# Shaping a minibinder against a WH1 domain-containing protein

The target is a WH1 domain-containing protein from a bony vertebrate, and the sequence used may be just one domain of it. The site spans a patch of strands and loops together with a neighbouring helix.

Target sequence: MSGQPPQRRPTNVGSILLTSQENDALYAYLGKKCTTLSSAVVQVYAGDRNSSWKKRCCGVACLVKDISLRSYFIRVYDLKDGKNLFEQEFYNDFAIRFPRSYFLTFAGDASQMGLNFASEEEAKRFREVANDLLVKRQRKTGLMMILLKVQFNSERQNHKKNKRNPEKSHFKHLDF

Starting binder, 77 residues in three helices: MSEEERRRRREEYFLTYARGRLKALFDRYRRDPTEAVLGRLLRRAARILEQAEELLSPERAEALKEEVFRKLREARS

Modelled complex:
Amino acid sequence: MSGQPPQRRPTNVGSILLTSQENDALYAYLGKKCTTLSSAVVQVYAGDRNSSWKKRCCGVACLVKDISLRSYFIRVYDLKDGKNLFEQEFYNDFAIRFPRSYFLTFAGDASQMGLNFASEEEAKRFREVANDLLVKRQRKTGLMMILLKVQFNSERQNHKKNKRNPEKSHFKHLDF
Amino acid sequence: MSEEERRRRREEYFLTYARGRLKALFDRYRRDPTEAVLGRLLRRAARILEQAEELLSPERAEALKEEVFRKLREARS
Repeated sequence: MSGQPPQRRPTNVGSILLTSQENDALYAYLGKKCTTLSSAVVQVYAGDRNSSWKKRCCGVACLVKDISLRSYFIRVYDLKDGKNLFEQEFYNDFAIRFPRSYFLTFAGDASQMGLNFASEEEAKRFREVANDLLVKRQRKTGLMMILLKVQFNSERQNHKKNKRNPEKSHFKHLDF
Repeated sequence: MSEEERRRRREEYFLTYARGRLKALFDRYRRDPTEAVLGRLLRRAARILEQAEELLSPERAEALKEEVFRKLREARS
């Protein structure tokens, strides 16, 4: 009885801005046990202390399910050679914002990050997939977090008050 | 490829990822030792250590945890 439907492997979702060959190359770059759920051509920006954006690279952003790490990532690949130009894990309280329909921001591991999408339609799809994943993730406060807090709080630390409240209009000044 | 070799490769893949992430988190805190950046460091390090407990042998998970605790002690000075 070979008529039973096979177990479906997750299907990679490429970018409409790439050729068929370019999307195939992108899927090979993902590596073993990784699937892209949404892909888009982007410029990657990093925020600095001066509330400005510095362009870091340009590539194909993929919303990656990584079975080996049992997590989801934003990974940006150089289409020419498959180099991983940027990576961000969807950590437990990860959140995204879209101050513009074409511009996504989030708190990265090292700095505030921004992705400038070449296609607003693919930005919308990327947003929908990312938000769906974020809604489905269960937030955990584990024993490990408590232990780390105790370890650090057992000692005095000097906090320097160096406050800068970002103004809402800053994101409207990014040229893309 | 044996099951043991497959496990070893999975563990090395995770450790490479984890150490790179931890380096970035601690480097950020060194540059900007504010309470907000510390909170981010602690939460994300805790996530990495929780993953380690799931993906690494107990011996290696404990070794990574000790490494993170050592770096926390160093970062507060």

All structures and binding changes here come from computer prediction, with no laboratory measurement. Each trial mutates the working design, meaning the best so far, and is compared with it. Mutations are always in the binder.

## The target's loops and strands

Q: Trial 1 is L55Q. In binder helix 2, Leu55 rests against target Leu69 and Arg70. How does glutamine fare there?

A: It comes out behind in the prediction, so leucine stays. No reliable pose emerges, but a polar amide probably makes a poorer partner for the target's leucine.

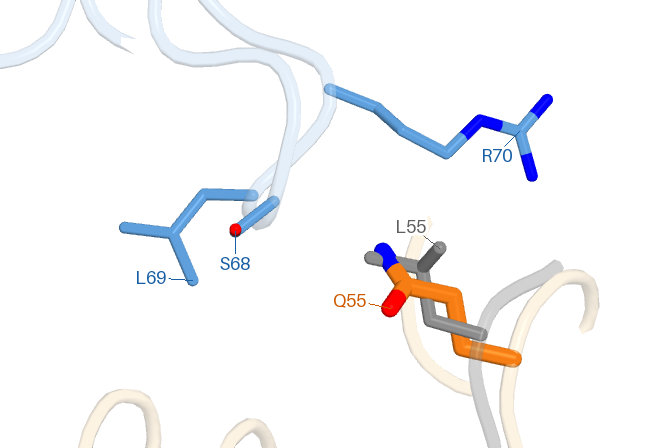
L55Q near target Ser68, Leu69 and Arg70, with the old side chain gray, the new one orange and target residues blue. Each close-up shows one of several predicted models, with close polar atoms joined by dashes; the text goes by what most predictions agree on, which may be fewer bonds.

Q: Trial 2 is A24I, in helix 1, where the alanine only grazes target Asp109. What does a larger side chain do?

A: The prediction puts it far ahead, and it becomes the working design. Ile24 packs against target Asp109 and Ala110, likely filling space that alanine left open. Some helix 2 contacts also rearrange.

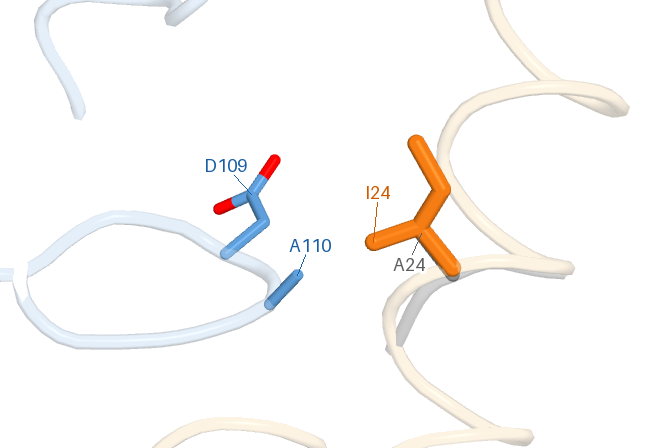
A24I beside target Asp109 and Ala110.

Q: In trial 3, F14H changes a helix 1 ring that lies against target Leu69. What follows?

A: This variant falls far behind in the prediction and is dropped. Its pose is too uncertain to read, though the smaller, more polar histidine may cover that hydrophobic side chain poorly.

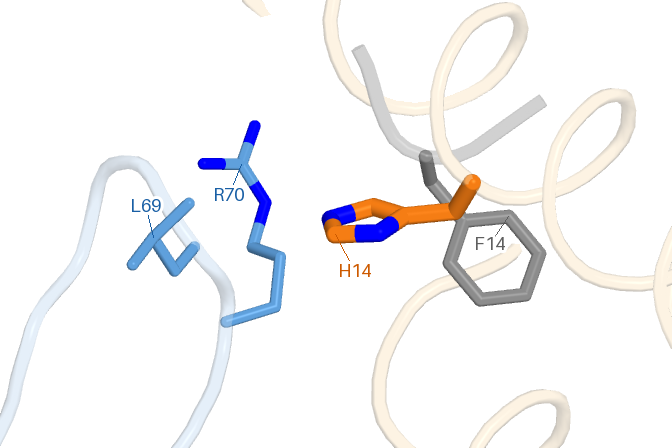
F14H near target Leu69 and Arg70.

Q: Trial 4 is R9A+Q51K. Binder Arg9 has no lasting target contact, while Gln51 hydrogen-bonds to the backbone of target Leu69. How does the pair compare?

A: It comes out ahead in the prediction, and both mutations are carried forward. Lys51 keeps the backbone bond and adds a salt bridge to target Glu89, which binder Arg21 lets go. Ala9 makes no steady contact. The new charge pair is a plausible cause, but neither mutation is tested alone.

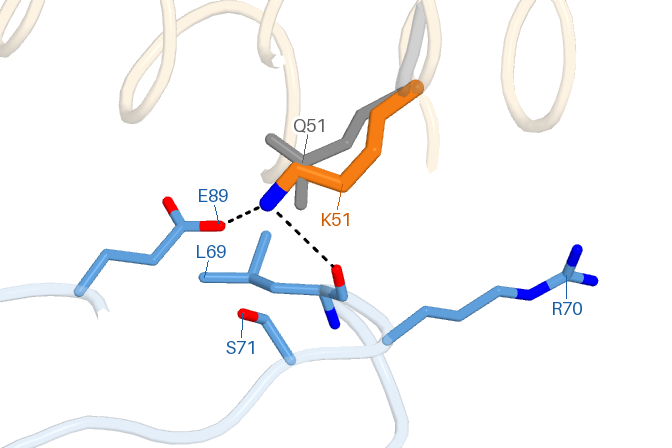
Q51K with target Leu69, Arg70, Ser71 and Glu89.

Q: Trial 5 is R44I, in helix 2. The arginine packs against target Tyr91 and Asp93, forms salt bridges with Asp93 and Asp109, and bonds to the backbone of Ala107. Where does isoleucine land?

A: Far behind in the prediction, so arginine remains. Ile44 retains only the packing against target Tyr91. Losing a positive charge among acidic residues is the likely cost.

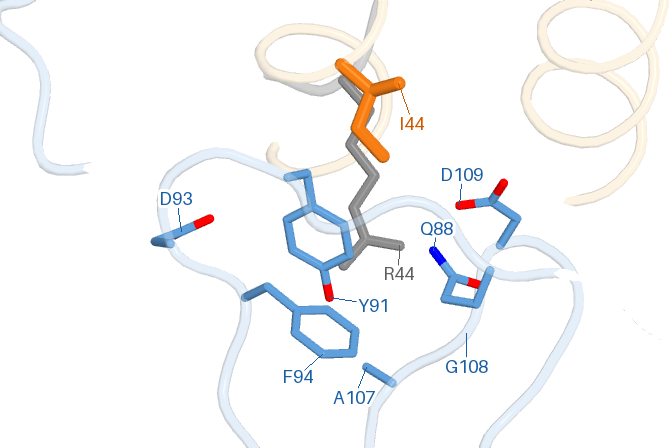
R44I among target Tyr91, Asp93, Ala107 and Asp109.

Q: Trial 6, R47E, reverses a charge one turn along the same helix. Arg47 touches target Tyr91 and sits close to target Lys140. What is the effect?

A: Glutamate comes out ahead in the prediction and joins the working design. It packs against target Tyr91 and Asn92, hydrogen-bonding to both the side chain and backbone of Asn92. These bonds, along with relief from repulsion by the target's lysine, probably explain the gain.

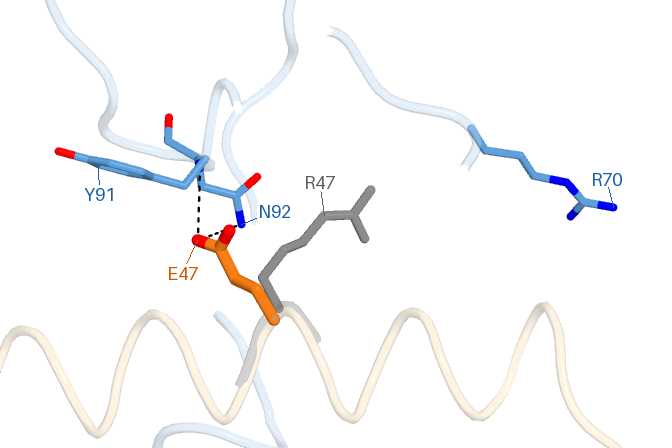
R47E with target Arg70, Tyr91 and Asn92.

Q: Trial 7 is R44F. Binder Arg44 now pairs with target Glu89 and Asp109 and leans on Tyr91. How does an aromatic ring do?

A: The prediction leaves it far behind, and it is discarded. Phe44 merely brushes target Glu89. Binder Arg40 and Arg43 pick up salt bridges, apparently without making up the loss. As with isoleucine, hydrophobic bulk seems a poor substitute for charge here.

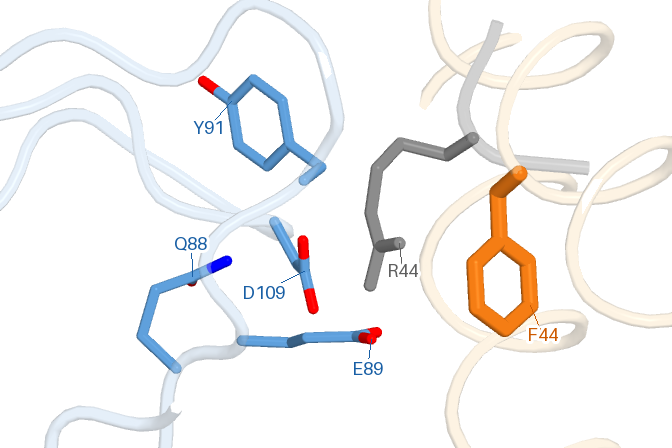
R44F near target Glu89, Tyr91 and Asp109.

## Along the target's helix

Q: Trial 8 is E50V+E54R, both in helix 2. Glu50 lies against target Met144, and Glu54 forms a salt bridge with target Arg70. What is the combined result?

A: The two designs are about level in the prediction, so the glutamates stay. Val50 packs against target Thr141 and Met144, while Arg54 sits near the like charges of target Arg70 and Arg139. Added packing may offset repulsion, or both changes may matter little.

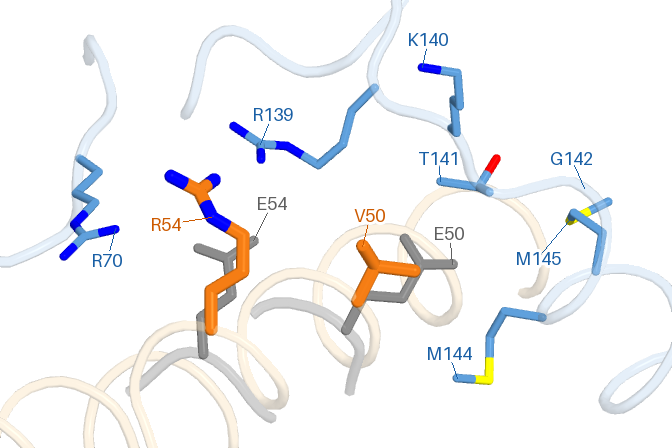
E50V+E54R with target Arg70, Arg139, Thr141 and Met144.

Q: Trial 9, L49G, alters a helix 2 residue that packs against target Met144 and Leu148. How does it fare?

A: Glycine comes out behind in the prediction and is not kept. It scarcely reaches target Met144. The likely costs are lost hydrophobic packing and glycine's tendency to loosen a helix.

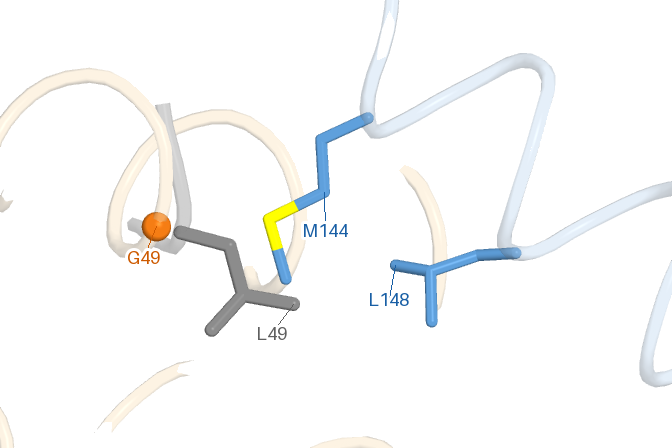
L49G beside target Met144 and Leu148.

Q: Trial 10 is R76S, near the end of helix 3. The arginine touches target Phe152, Glu155 and Arg156, with a salt bridge and a backbone hydrogen bond to Glu155. What happens with serine?

A: The prediction hardly moves, and the working design stands. Ser76 still touches target Phe152 and Glu155 but lacks the polar bonds, which suggests that they add little at this edge.

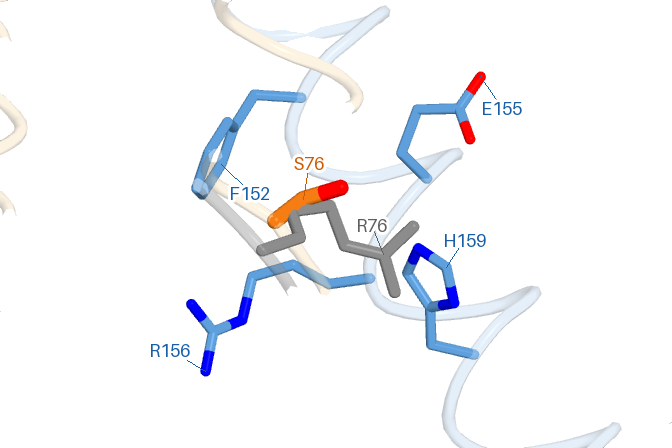
R76S with target Phe152, Glu155, Arg156 and His159.

Q: In trial 11, A46M replaces a helix 2 alanine set against target Met144 and Met145. How does methionine compare?

A: It ends up behind in the prediction, leaving alanine in place. Met46 holds no steady target contact, and binder Leu38 and Leu42 lose packing on the target's helix. The space is probably too tight for a long side chain.

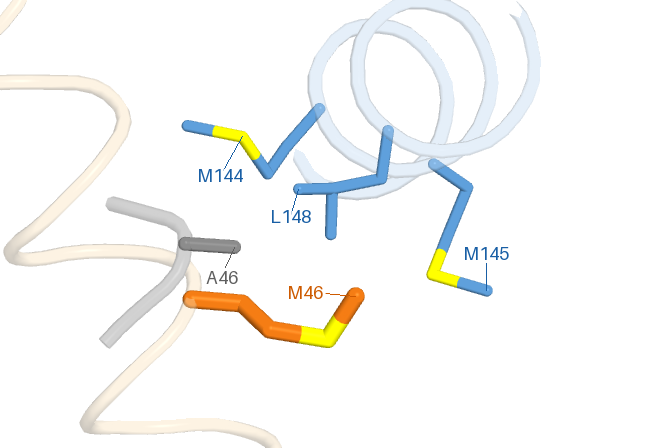
A46M near target Met144, Met145 and Leu148.

## The face of binder helix 1

Q: Trial 12 is Y17Q+I24Q. Tyr17 contacts target Leu69, Phe73, Glu87 and Glu89, hydrogen-bonding to the last. Ile24 covers target Asp109 and Ala110. What do two glutamines do?

A: They come out far behind in the prediction, and neither is retained. Gln17 keeps only target Leu69, and Gln24 only target Ala110. Reduced packing probably contributes, though the loss cannot be assigned to either mutation separately.

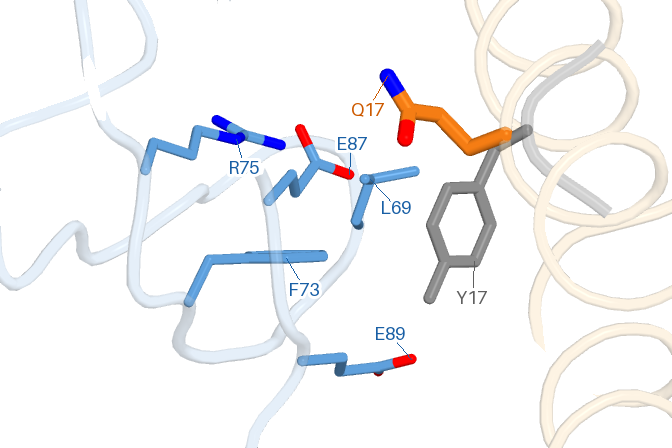
Y17Q among target Leu69, Phe73, Glu87 and Glu89.

Q: Trial 13 is Y13W. The tyrosine lies on target Asp66, Ser68 and Leu69 and hydrogen-bonds to Asp66. Where does the larger ring finish?

A: Tryptophan finishes far behind in the prediction, so tyrosine stays. Trp13 touches only target Leu69, and binder Leu55 loses its contact with that residue. The position seems to need tyrosine's shape and hydroxyl more than extra aromatic surface.

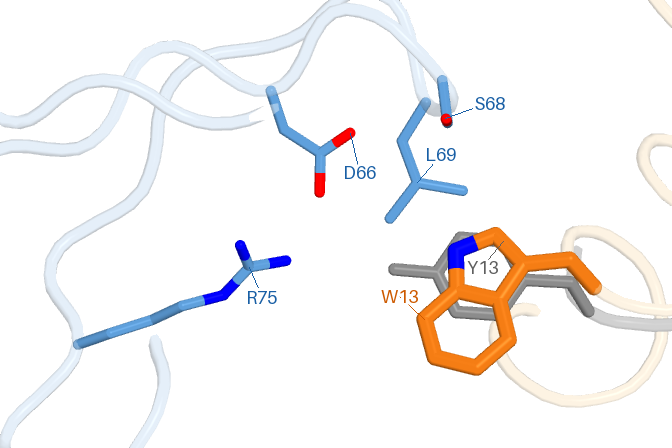
Y13W with target Asp66, Ser68 and Leu69.

## Across binder helices 2 and 3

Q: Trial 14, F69M, changes a helix 3 residue resting on target Leu148 and Gln151. What does the swap bring?

A: The prediction is roughly a tie, and phenylalanine is kept. Met69 reaches the same target residues, so a flexible hydrophobic chain appears to serve about as well as a ring.

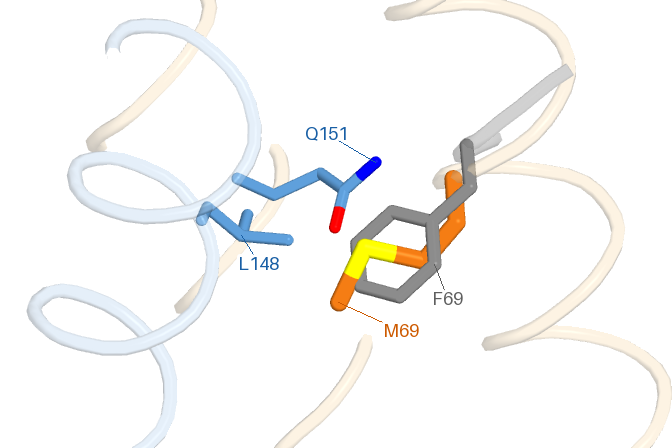
F69M beside target Leu148 and Gln151.

Q: Trial 15 is L42W+K51F, in helix 2. Leu42 packs against target Met145 and Lys149, and Lys51 now bonds to the backbone of target Arg70. How does this pair do?

A: It comes out far behind in the prediction and is set aside. Trp42 additionally reaches target Leu148 and Phe152, but Phe51 only skims target Leu69 and Arg70. The binder shifts, and its Tyr17, Arg21 and Leu38 lose contacts. Crowding by tryptophan, loss of the lysine, or both could be responsible.

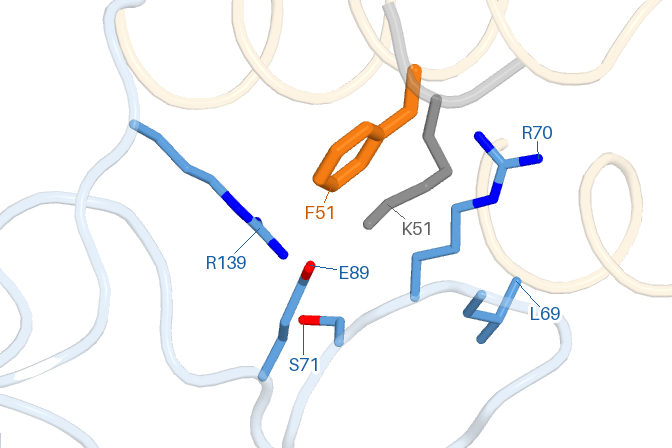
K51F near target Leu69, Arg70 and Glu89.

Q: Trial 16 is R73K, in helix 3, where the arginine lies against target Glu155. How does lysine compare?

A: It runs about even in the prediction and is not adopted. Lys73 has only a glancing contact with that glutamate, suggesting that the original packing contributes little.

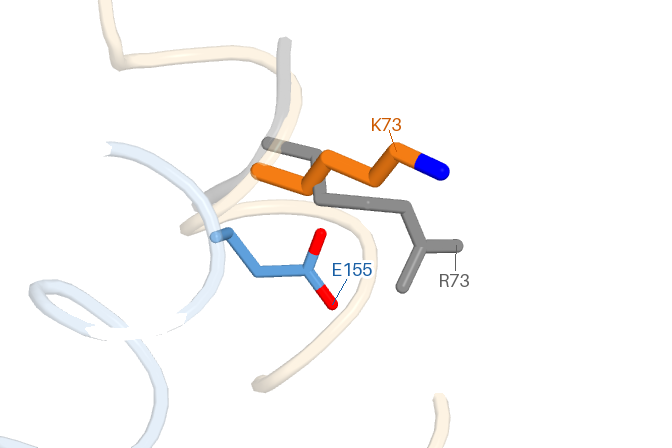
R73K beside target Glu155.

Q: Trial 17 is E53D+R73Q. Glu53, in helix 2, just brushes target Met144, and Arg73 rests on target Glu155. What is the outcome?

A: Neither design pulls ahead in the prediction, so nothing is carried forward. Asp53 remains a marginal contact, while Gln73 hydrogen-bonds to target Glu155. Both positions appear tolerant of these polar swaps.

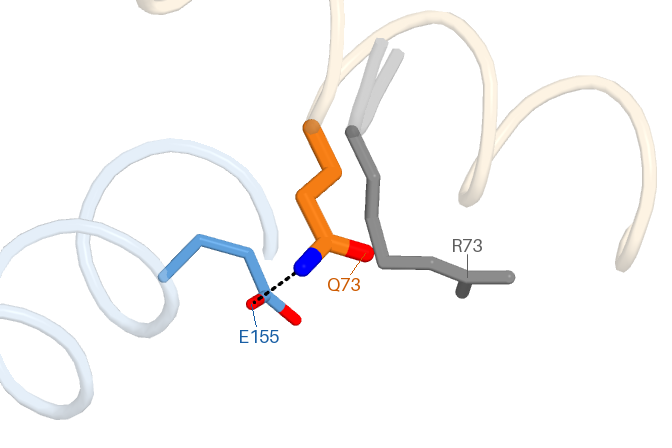
R73Q beside target Glu155.

Q: Trial 18, E54F, replaces the helix 2 glutamate paired with target Arg70. How does phenylalanine fare?

A: It comes out about level in the prediction, and glutamate stays. Phe54 hardly meets target Arg70, while binder Lys51 regains its salt bridge to target Glu89. The same bridge appears with E50V+E54R, so the glutamate's pairing may be dispensable or readily compensated.

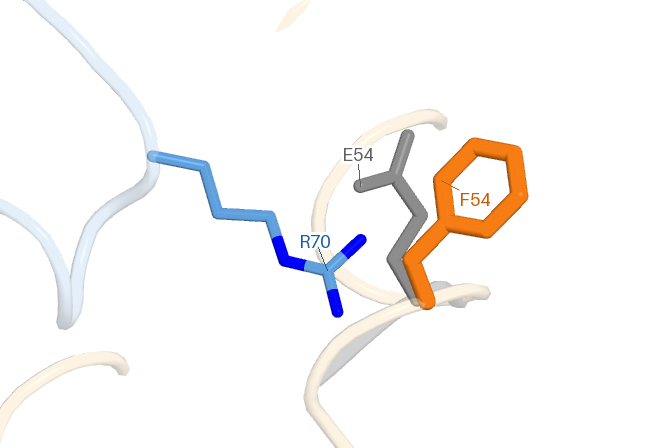
E54F beside target Arg70.

## What this target wants from a binder

The best design overall carries R9A+A24I+R47E+Q51K. It comes out far ahead of the start in the prediction, with a confidently modelled interface.

Final sequence: MSEEERRRAREEYFLTYARGRLKILFDRYRRDPTEAVLGRLLRRAAEILEKAEELLSPERAEALKEEVFRKLREARS

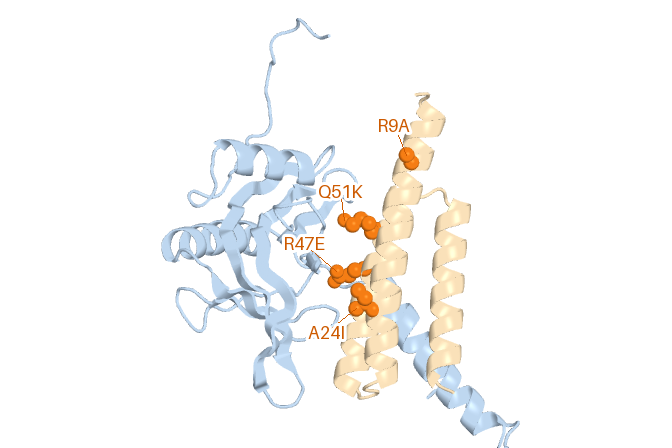
The final complex, with the target pale blue, the binder pale orange and side chains that differ from the start as orange spheres.

Around target Leu69, the predictions favor close aromatic and hydrophobic cover from binder Tyr13, Phe14 and Leu55, with Tyr13 also bonding to target Asp66. They favor isoleucine at binder position 24, against target Asp109 and Ala110. Binder Tyr17 looks worth keeping too, although it is changed only as part of a pair.

Charge preferences are local. The predictions favor arginine at binder position 44, between target Glu89 and Asp109, yet glutamate at position 47, beside target Asn92. Lysine looks suitable at binder position 51, again on evidence from paired mutations.

Against target Met144, Met145 and Leu148, they favor a small alanine at binder position 46 and a leucine at 49. Binder positions 50, 53, 54, 69, 73 and 76 accept the substitutions tried with little predicted change. The binder changes to avoid, by these predictions, are polar replacements at 14 and 55, hydrophobic ones at 44, glycine at 49, and extra bulk at 13 and 46.